# A nanobody against a phasin from Acetobacteraceae

The starting design was a nanobody (VHH) that lay across the helices of an Acetobacteraceae phasin, using all three CDRs and part of its framework. All structures and binding outcomes here were predicted by computation, and none was checked by experiment.

Target sequence: MSRSPAADLAPLIKLLQAGVPPARAAAEFSRVLAIWTAELKDDGEQLQERLSGLAEQMTTGIEEMHEGIAEASDKGKPTLRRILATHEAVLDEVRKAQGAG

Starting design: EVQLLESGGGEVQPGGSLRLSCAASGFTVIRMRSSWYRQAPGKQREWVSTILQDEANPYAESVKGRFTISRDNAKNTLYLQMSSLRAEDTAVYYCATSMVEDHKFTMQWRAYWGQGTLVTVKP

Predicted structure:
């Protein structure tokens, strides 16, 4: 029995919140995508729904980080920029997965 | 249905402290992001802080060193500990969170905002 969809995302969410190097987060998204693609091979509509939801949440997070960068102390800006880059890299991969059809 | 309720606001003297809480009610699975914002009268909404994983949480310059964001996952509650309060901290404080809800057959994606809690610091 497969894990729940939210449980599949939990490791990726931790990596996003930690601001790991973009390639590391993209690799974790690729693992999630492979799991979902195999599970949903006969339900492309649900696969696209999950991807669209993730893309929307990533986009909102990026907007929040821009707001935070504008207000953050000089010491806090580099951390937020690193996390922003991690989010942007994953969103790029999510959008590629949405358009691969 | 998930709801966010901010509490802990009130009137304090300069130099005082308050702890704000943001309790989530309803059924949730995973919080994706959790942040505090504030809006002073006549001003635009201002980001205050965001919870990060395995990193020091970032803060707006105006509150750094005085405010601490934290989370109690067992109580599904986000906190903002405010100390050394100043008149310019007077604002309505909002928590914001994005959550993934895992239902039997679908996932639901939600961004939630509370109604806010007023903090008044006397001049």
């Amino acid at each position: 029995m497969s894990r729940s969809p939210a449980a599949d995302l939990a490791p990726l969410i931790k990596l996003l919140q930690a601001g790991v190097p973009p390639a590391r987060a993209a690799a974790e998204f690729s693992r999630v995508l492979a799991i979902w693609t195999a599970e949903l091979k006969d339900d492309g509509e649900q696969l696209q729904e999950r991807l669209s939801g993730l893309a929307e949440q990533m986009t909102t997070g990026i907007e929040e980080m821009h707001e935070g960068i504008a207000e953050a102390s000089d010491k806090g800006k580099p951390t937020l920029r690193r996390i922003l880059a991690t989010h942007e890299a994953v969103l790029d991969e999510v959008r590629k997965a949405q358009g691969a059809g | 249905e998930v709801q966010l309720l901010e509490s802990g606001g009130g009137e304090v003297q300069p130099g005082g402290s308050l702890r704000l809480s943001c309790a989530a009610s309803g059924f949730t699975v995973i919080r994706m992001r959790s942040s505090w914002y504030r809006q002073a009268p006549g001003k635009q909404r201002e980001w205050v802080s965001t919870i990060l994983q395995d990193e020091a949480n970032p803060y707006a310059e105006s509150v750094k060193g005085r405010f601490t964001i934290s989370r109690d996952n067992a109580k599904n509650t986000l906190y903002l500990q405010m100390s050394s309060l100043r008149a310019e901290d007077t604002a309505v404080y909002y928590c914001a969170t994005s959550m993934v809800e895992d239902h039997k057959f679908t996932m639901q994606w939600r961004a939630y905002w509370g109604q806010g809690t007023l903090v008044t610091v006397k001049p």

Numbering runs sequentially along each chain, without an antibody scheme. In CDR1, Ile30 and Met32 rested against target Ile13, while Arg33 hydrogen-bonded to target Gln57 and formed a salt bridge with target Glu64. CDR3 covered the target's N-terminal end and set Trp109 against target Leu9 and Leu54. CDR2 reached target Gln17 and Ile83, and framework Trp47 lay on target Gly68, Glu71, Ala72 and Leu80.

## CDR1 and the CDR3 tip

The first candidate combined Arg33→His in CDR1 with Phe105→Tyr in CDR3, and its predicted affinity was lower. The variant could not be placed reliably on the target. Histidine, shorter and mostly neutral, would probably miss the salt bridge to target Glu64, whereas Phe105 had only grazed target Gln46. Neither mutation was tested alone.

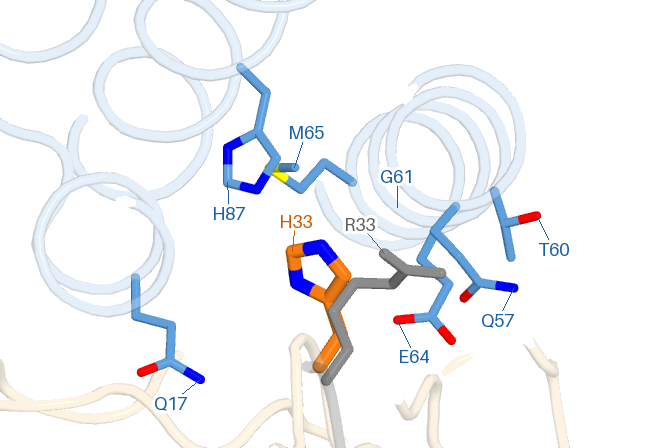
Arg33→His, with the old side chain gray, the new one orange, and target residues including Gln57, Glu64 and His87 blue. These views use one predicted model apiece and draw its polar contacts as dashes; the text goes by what most predictions agree on, which may be fewer bonds.

Arg31→Leu in CDR1 was inferior to the starting design by the score. The arginine had only brushed target Ile13 and Gln17, and the leucine variant had no dependable binding mode. Such faint contacts did not explain the loss.

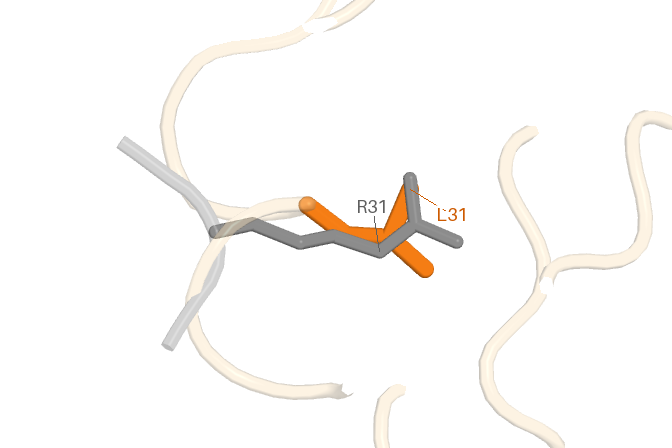
Arg31→Leu overlaid on the earlier pose, with no target residue near enough to draw.

With Val29→Ile, also in CDR1, the modelled interface deteriorated. Valine had made marginal contact with target Ala6, and the variant's placement was uncertain. The extra carbon may have disturbed the loop's shape, although the contacts offered no clear reason.

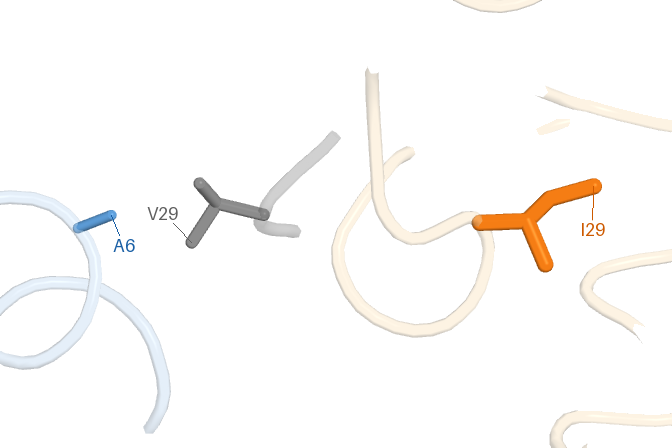
Val29→Ile overlaid on the earlier pose beside target Ala6.

## CDR3 and CDR2 along the N-terminal helix

Val100→Trp in CDR3 was predicted to destabilize the complex. Valine had sat against target Ala6, a pairing of small nonpolar groups. No reliable pose emerged with tryptophan, suggesting that its large ring system did not fit there.

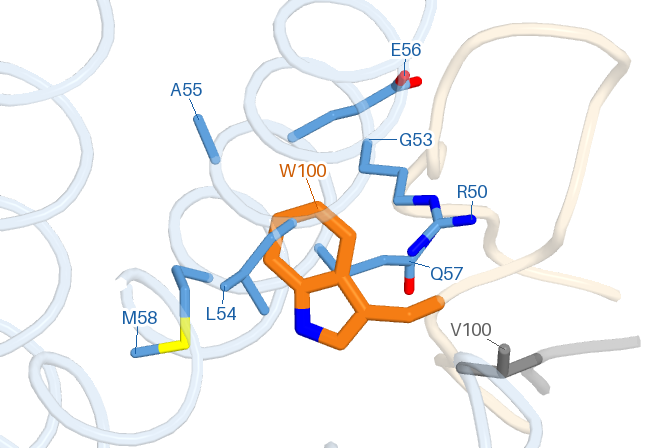
Val100→Trp overlaid on the earlier pose, with target Arg50, Leu54 and Gln57.

Pairing Gln53→Ile in CDR2 with Asp102→Tyr in CDR3 was expected to reduce affinity. Gln53 had leaned on target Gln17, while Asp102 had hydrogen-bonded to target Ser4 and touched target Ala6. The new contacts could not be established. Losing a compact hydrogen-bond acceptor beside the serine was a plausible cost, but either mutation could have been responsible.

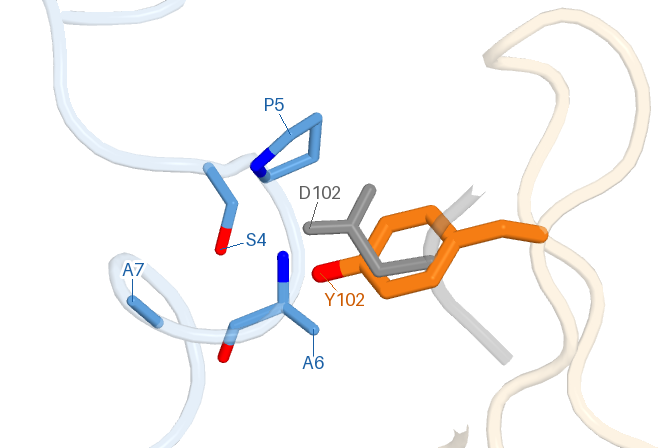
Asp102→Tyr overlaid on the earlier pose, beside target Ser4 to Ala7.

Predicted affinity was far lower with Trp109→Ser in CDR3. The tryptophan had spanned target Leu9, Gly53, Leu54 and Gln57, and without it the nanobody found no convincing position. A glycine leaves room on a helix surface for a broad, flat ring, and serine presumably left that patch uncovered.

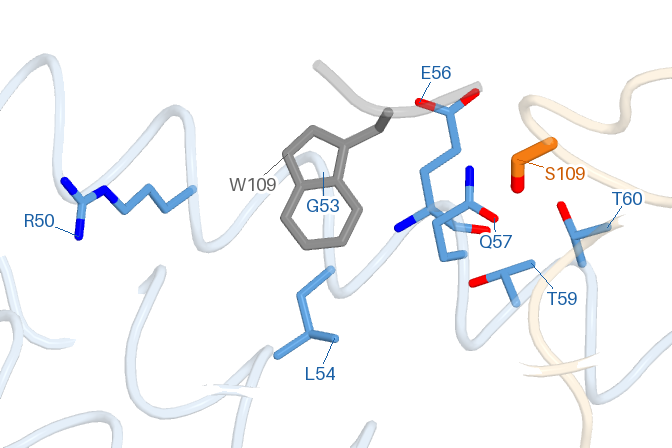
Trp109→Ser overlaid on the earlier pose, with target Gly53, Leu54 and Gln57.

The CDR3 pair Ser98→Thr and Val100→Phe was inferior by the score. Ser98 had scarcely reached target Gln57, Val100 had met target Ala6, and the variant's pose was unreliable. The result echoed that for tryptophan at binder position 100 and suggested crowding by an aromatic ring, though the threonine may have contributed.

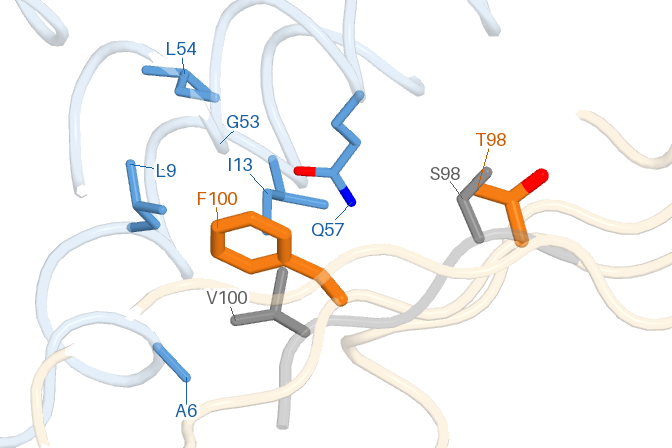
Ser98→Thr and Val100→Phe, with target Ala6, Leu9 and Gln57.

Phe105→Gln in CDR3 improved the modelled interface, and this candidate became the current lead. Phenylalanine had only skimmed target Gln46, and glutamine made no lasting contact, so the contacts did not account for the gain. A polar side chain may simply have suited an exposed loop position better.

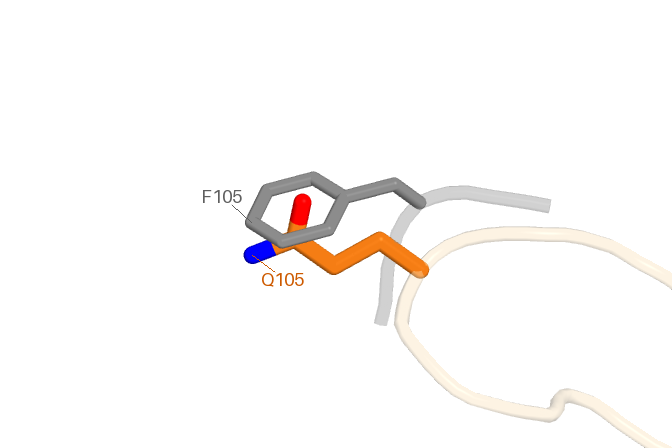
Phe105→Gln, with no target residue near enough to draw.

## CDR2 beside target Gln17 and Ala18

Leu52→Ala in CDR2 was predicted to stabilize the complex and was carried forward with Gln105. Leucine had pressed against target Ile83, whereas alanine only lightly touched target Gln17, Thr79 and Ile83. Elsewhere, binder Arg33 gained a hydrogen bond to target His87, framework Tyr37 gained one to target Glu67, and binder Pro58 met target Gly76. Removing bulk probably let the surrounding surface settle more closely.

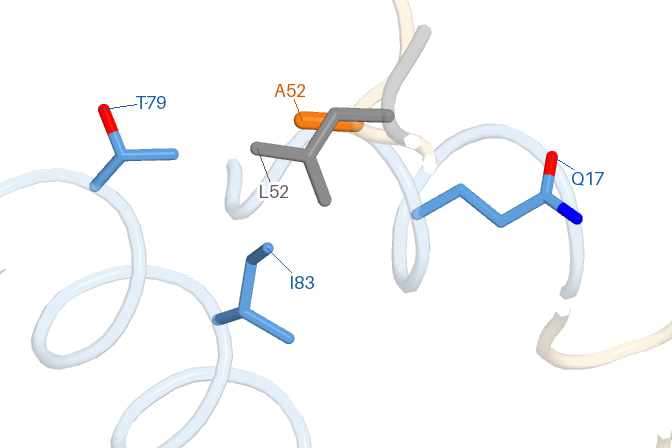
Leu52→Ala, with target Gln17, Thr79 and Ile83.

Against this new lead, Asp54→Met in CDR2 gave lower predicted affinity. Methionine made fuller contact with target Ala18 than aspartate had, and binder Glu55 gained a hydrogen bond to target Thr79. However, binder Arg33 lost its bonds to target His87 and the backbone of target Gln57, which apparently outweighed the local gain.

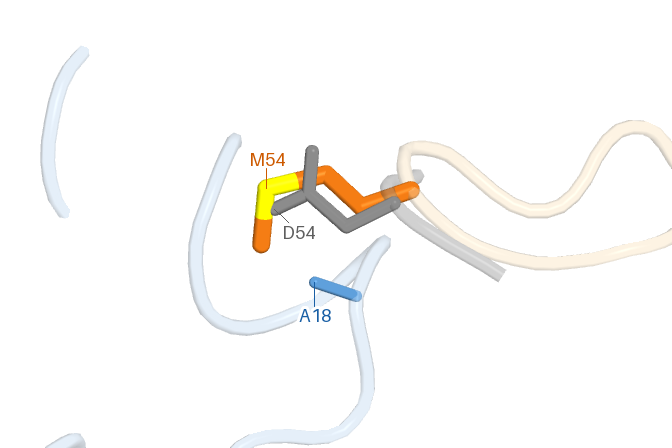
Asp54→Met beside target Ala18.

The modelled interface deteriorated sharply with Gln53→Trp in CDR2. In the current lead, glutamine lay against target Gln17 and Ala18 and shared a backbone-to-backbone hydrogen bond with the former. The variant could not be positioned with confidence, perhaps because the bulky ring prevented so close an approach.

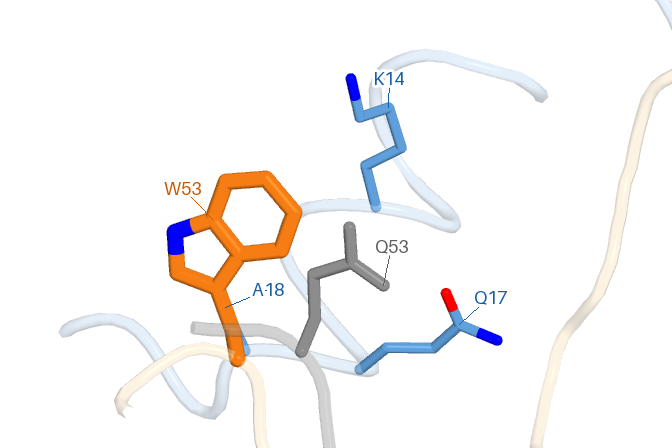
Gln53→Trp, with target Lys14, Gln17 and Ala18.

## The nonpolar patch around target Ala6 and Ile13

Val100→Asp in CDR3 was expected to reduce affinity greatly. Valine had covered target Ala6, and no trustworthy pose was found with aspartate. Since the two side chains are similar in size, the likely cost was moving a charge out of water and against a nonpolar surface.

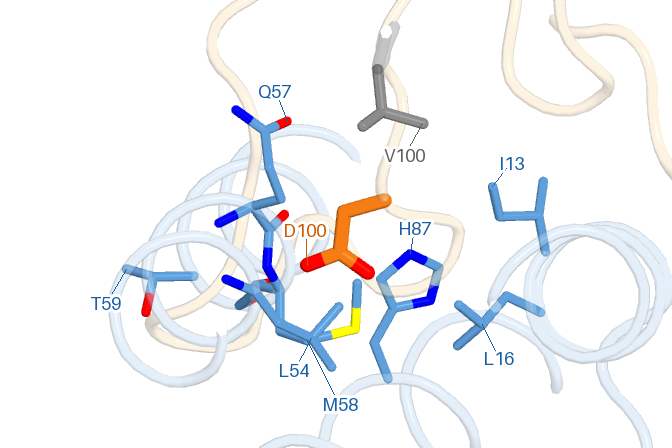
Val100→Asp overlaid on the earlier pose, with target Ile13, Leu54 and Gln57.

Met32→Arg in CDR1 was far inferior by the score. Methionine had nestled against target Ile13 and Gln57, with its backbone hydrogen-bonded to target Gln17. The variant's binding mode was unresolved. A site suited to a flexible nonpolar chain probably could not accommodate arginine's larger, charged end.

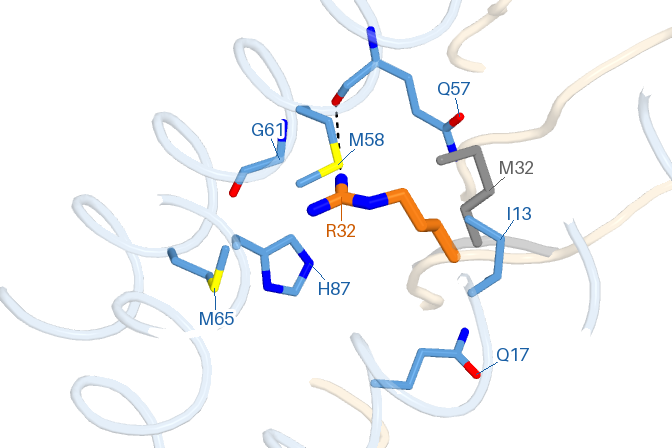
Met32→Arg, with target Ile13, Gln17 and Gln57.

## The CDR1 edge and the length of CDR2

Together, Arg31→Lys in CDR1 and Asp54→Ile in CDR2 were predicted to destabilize the complex. Lysine kept the hydrogen bond to target Gln17, which came from the binder's backbone. Isoleucine made fuller contact with target Ala18, and binder Gln53 added a bond to target Gln17. Yet binder Arg33 and Tyr37 lost their bonds to target His87 and Glu67, respectively. As with methionine, a nonpolar residue at binder position 54 coincided with losses elsewhere, though here it was not isolated.

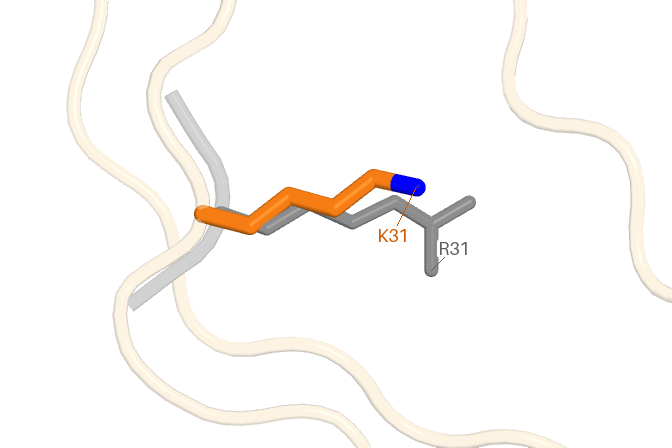
Arg31→Lys, with no target residue near enough to draw.

Ala52→Arg in CDR2 lowered predicted affinity by a wide margin. Alanine had fitted lightly among target Gln17, Thr79 and Ile83, while the arginine variant had no credible placement. Together with the leucine comparison, this pointed to limited space at that position.

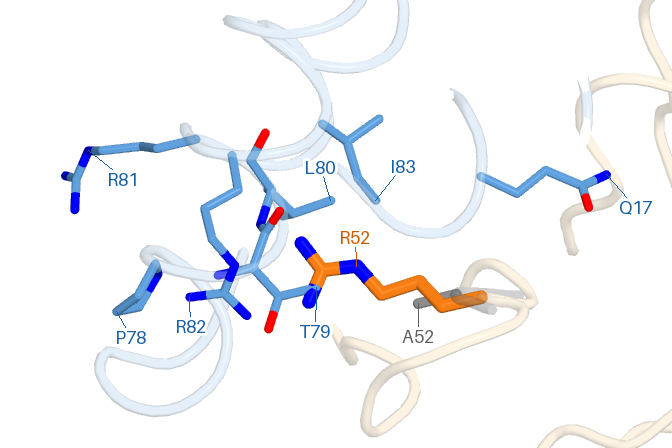
Ala52→Arg overlaid on the earlier pose, with target Gln17, Thr79, Arg82 and Ile83.

When Gln53→Ser and Tyr59→Val were combined in CDR2, the modelled interface deteriorated severely. Serine still touched target Ala18 but lost the packing and backbone bond with target Gln17, whereas valine preserved the backbone bond to target Ser73. Binder Asp54 gained a salt bridge with target Arg82, but binder Arg33 lost bonds to target Gln57 and His87, and binder Tyr37 its bond to target Glu67. The nanobody may have shifted, although neither mutation could be singled out.

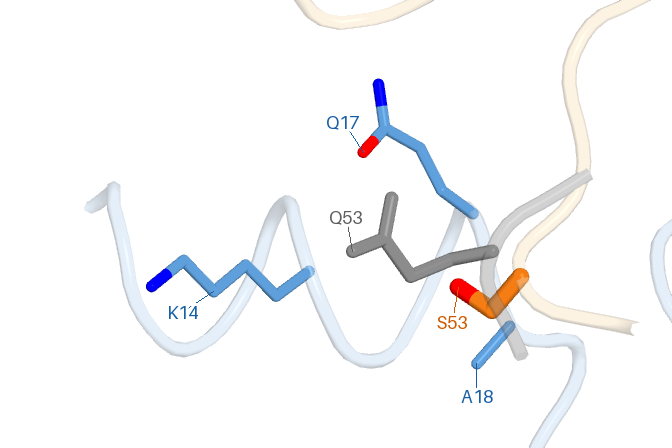
Gln53→Ser, with target Lys14, Gln17 and Ala18.

## The helix carrying target Gln57

Arg110→Lys with Ala111→His in CDR3 was expected to enhance affinity, and both joined the current lead. Neither original residue had held a steady contact. Lysine only just reached target Gln57, while histidine hydrogen-bonded to it and lay against both it and target Thr60. Binder Met107 also gained contact with target Leu9. A polar ring plausibly suited this polar stretch of helix, but the gain belonged to the pair.

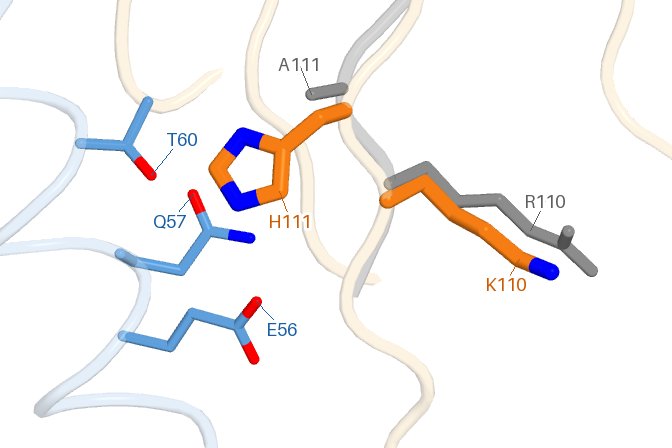
Arg110→Lys and Ala111→His, with target Glu56, Gln57 and Thr60.

A candidate carrying Met32→Arg and Arg33→Ala in CDR1 was predicted to destabilize the complex strongly. Met32 had covered target Ile13, and Arg33 had engaged target Gln57, Gly61, Glu64 and His87. No reliable pose remained. Alanine could not supply arginine's polar bonds, but Met32→Arg had already been very damaging alone, so the added cost was unknown.

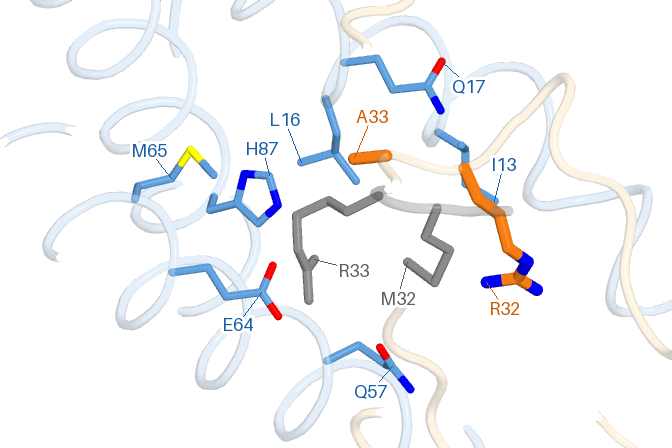
Met32→Arg and Arg33→Ala overlaid on the earlier pose, with target Ile13, Gln57, Glu64 and His87.

## The whole interface

The best design carried Leu52→Ala, Phe105→Gln, Arg110→Lys and Ala111→His. It was far superior to the start by the score, and its interface was predicted with confidence.

Final design: EVQLLESGGGEVQPGGSLRLSCAASGFTVIRMRSSWYRQAPGKQREWVSTIAQDEANPYAESVKGRFTISRDNAKNTLYLQMSSLRAEDTAVYYCATSMVEDHKQTMQWKHYWGQGTLVTVKP

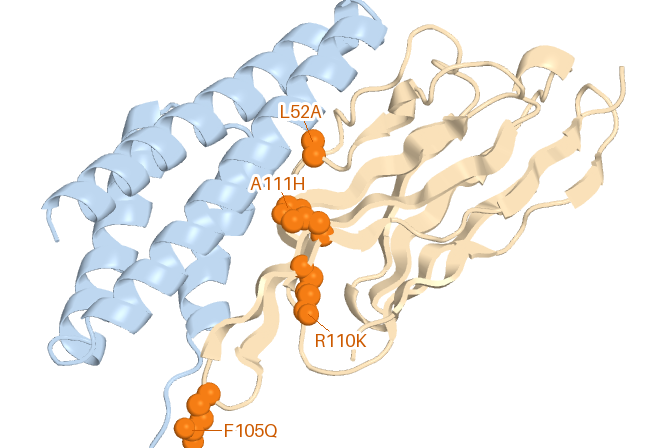
The final complex, with the target pale blue, the binder pale orange and the side chains that differ from the start as orange spheres.

The predictions favored a binder that covered the target's nonpolar surface with well-sized side chains: a broad aromatic at Trp109, a flexible nonpolar chain at Met32 and a compact one at Val100. They also favored a polar network in which binder Arg33 reached target Gln57, Glu64 and His87, and binder Tyr37 reached target Glu67. Elsewhere in the binder, alanine did best at position 52, glutamine at 53 and 105, and aspartate at 54, while Lys110 and His111 helped as a pair. Framework Trp47 made broad contact but was never varied.

The predictions disfavored charge at binder positions 32 and 100, bulk at 52, 53 and 100, and a small polar residue at 109. Extra nonpolar contact with target Ala18 did not pay when it came with the loss of hydrogen bonds from binder Arg33.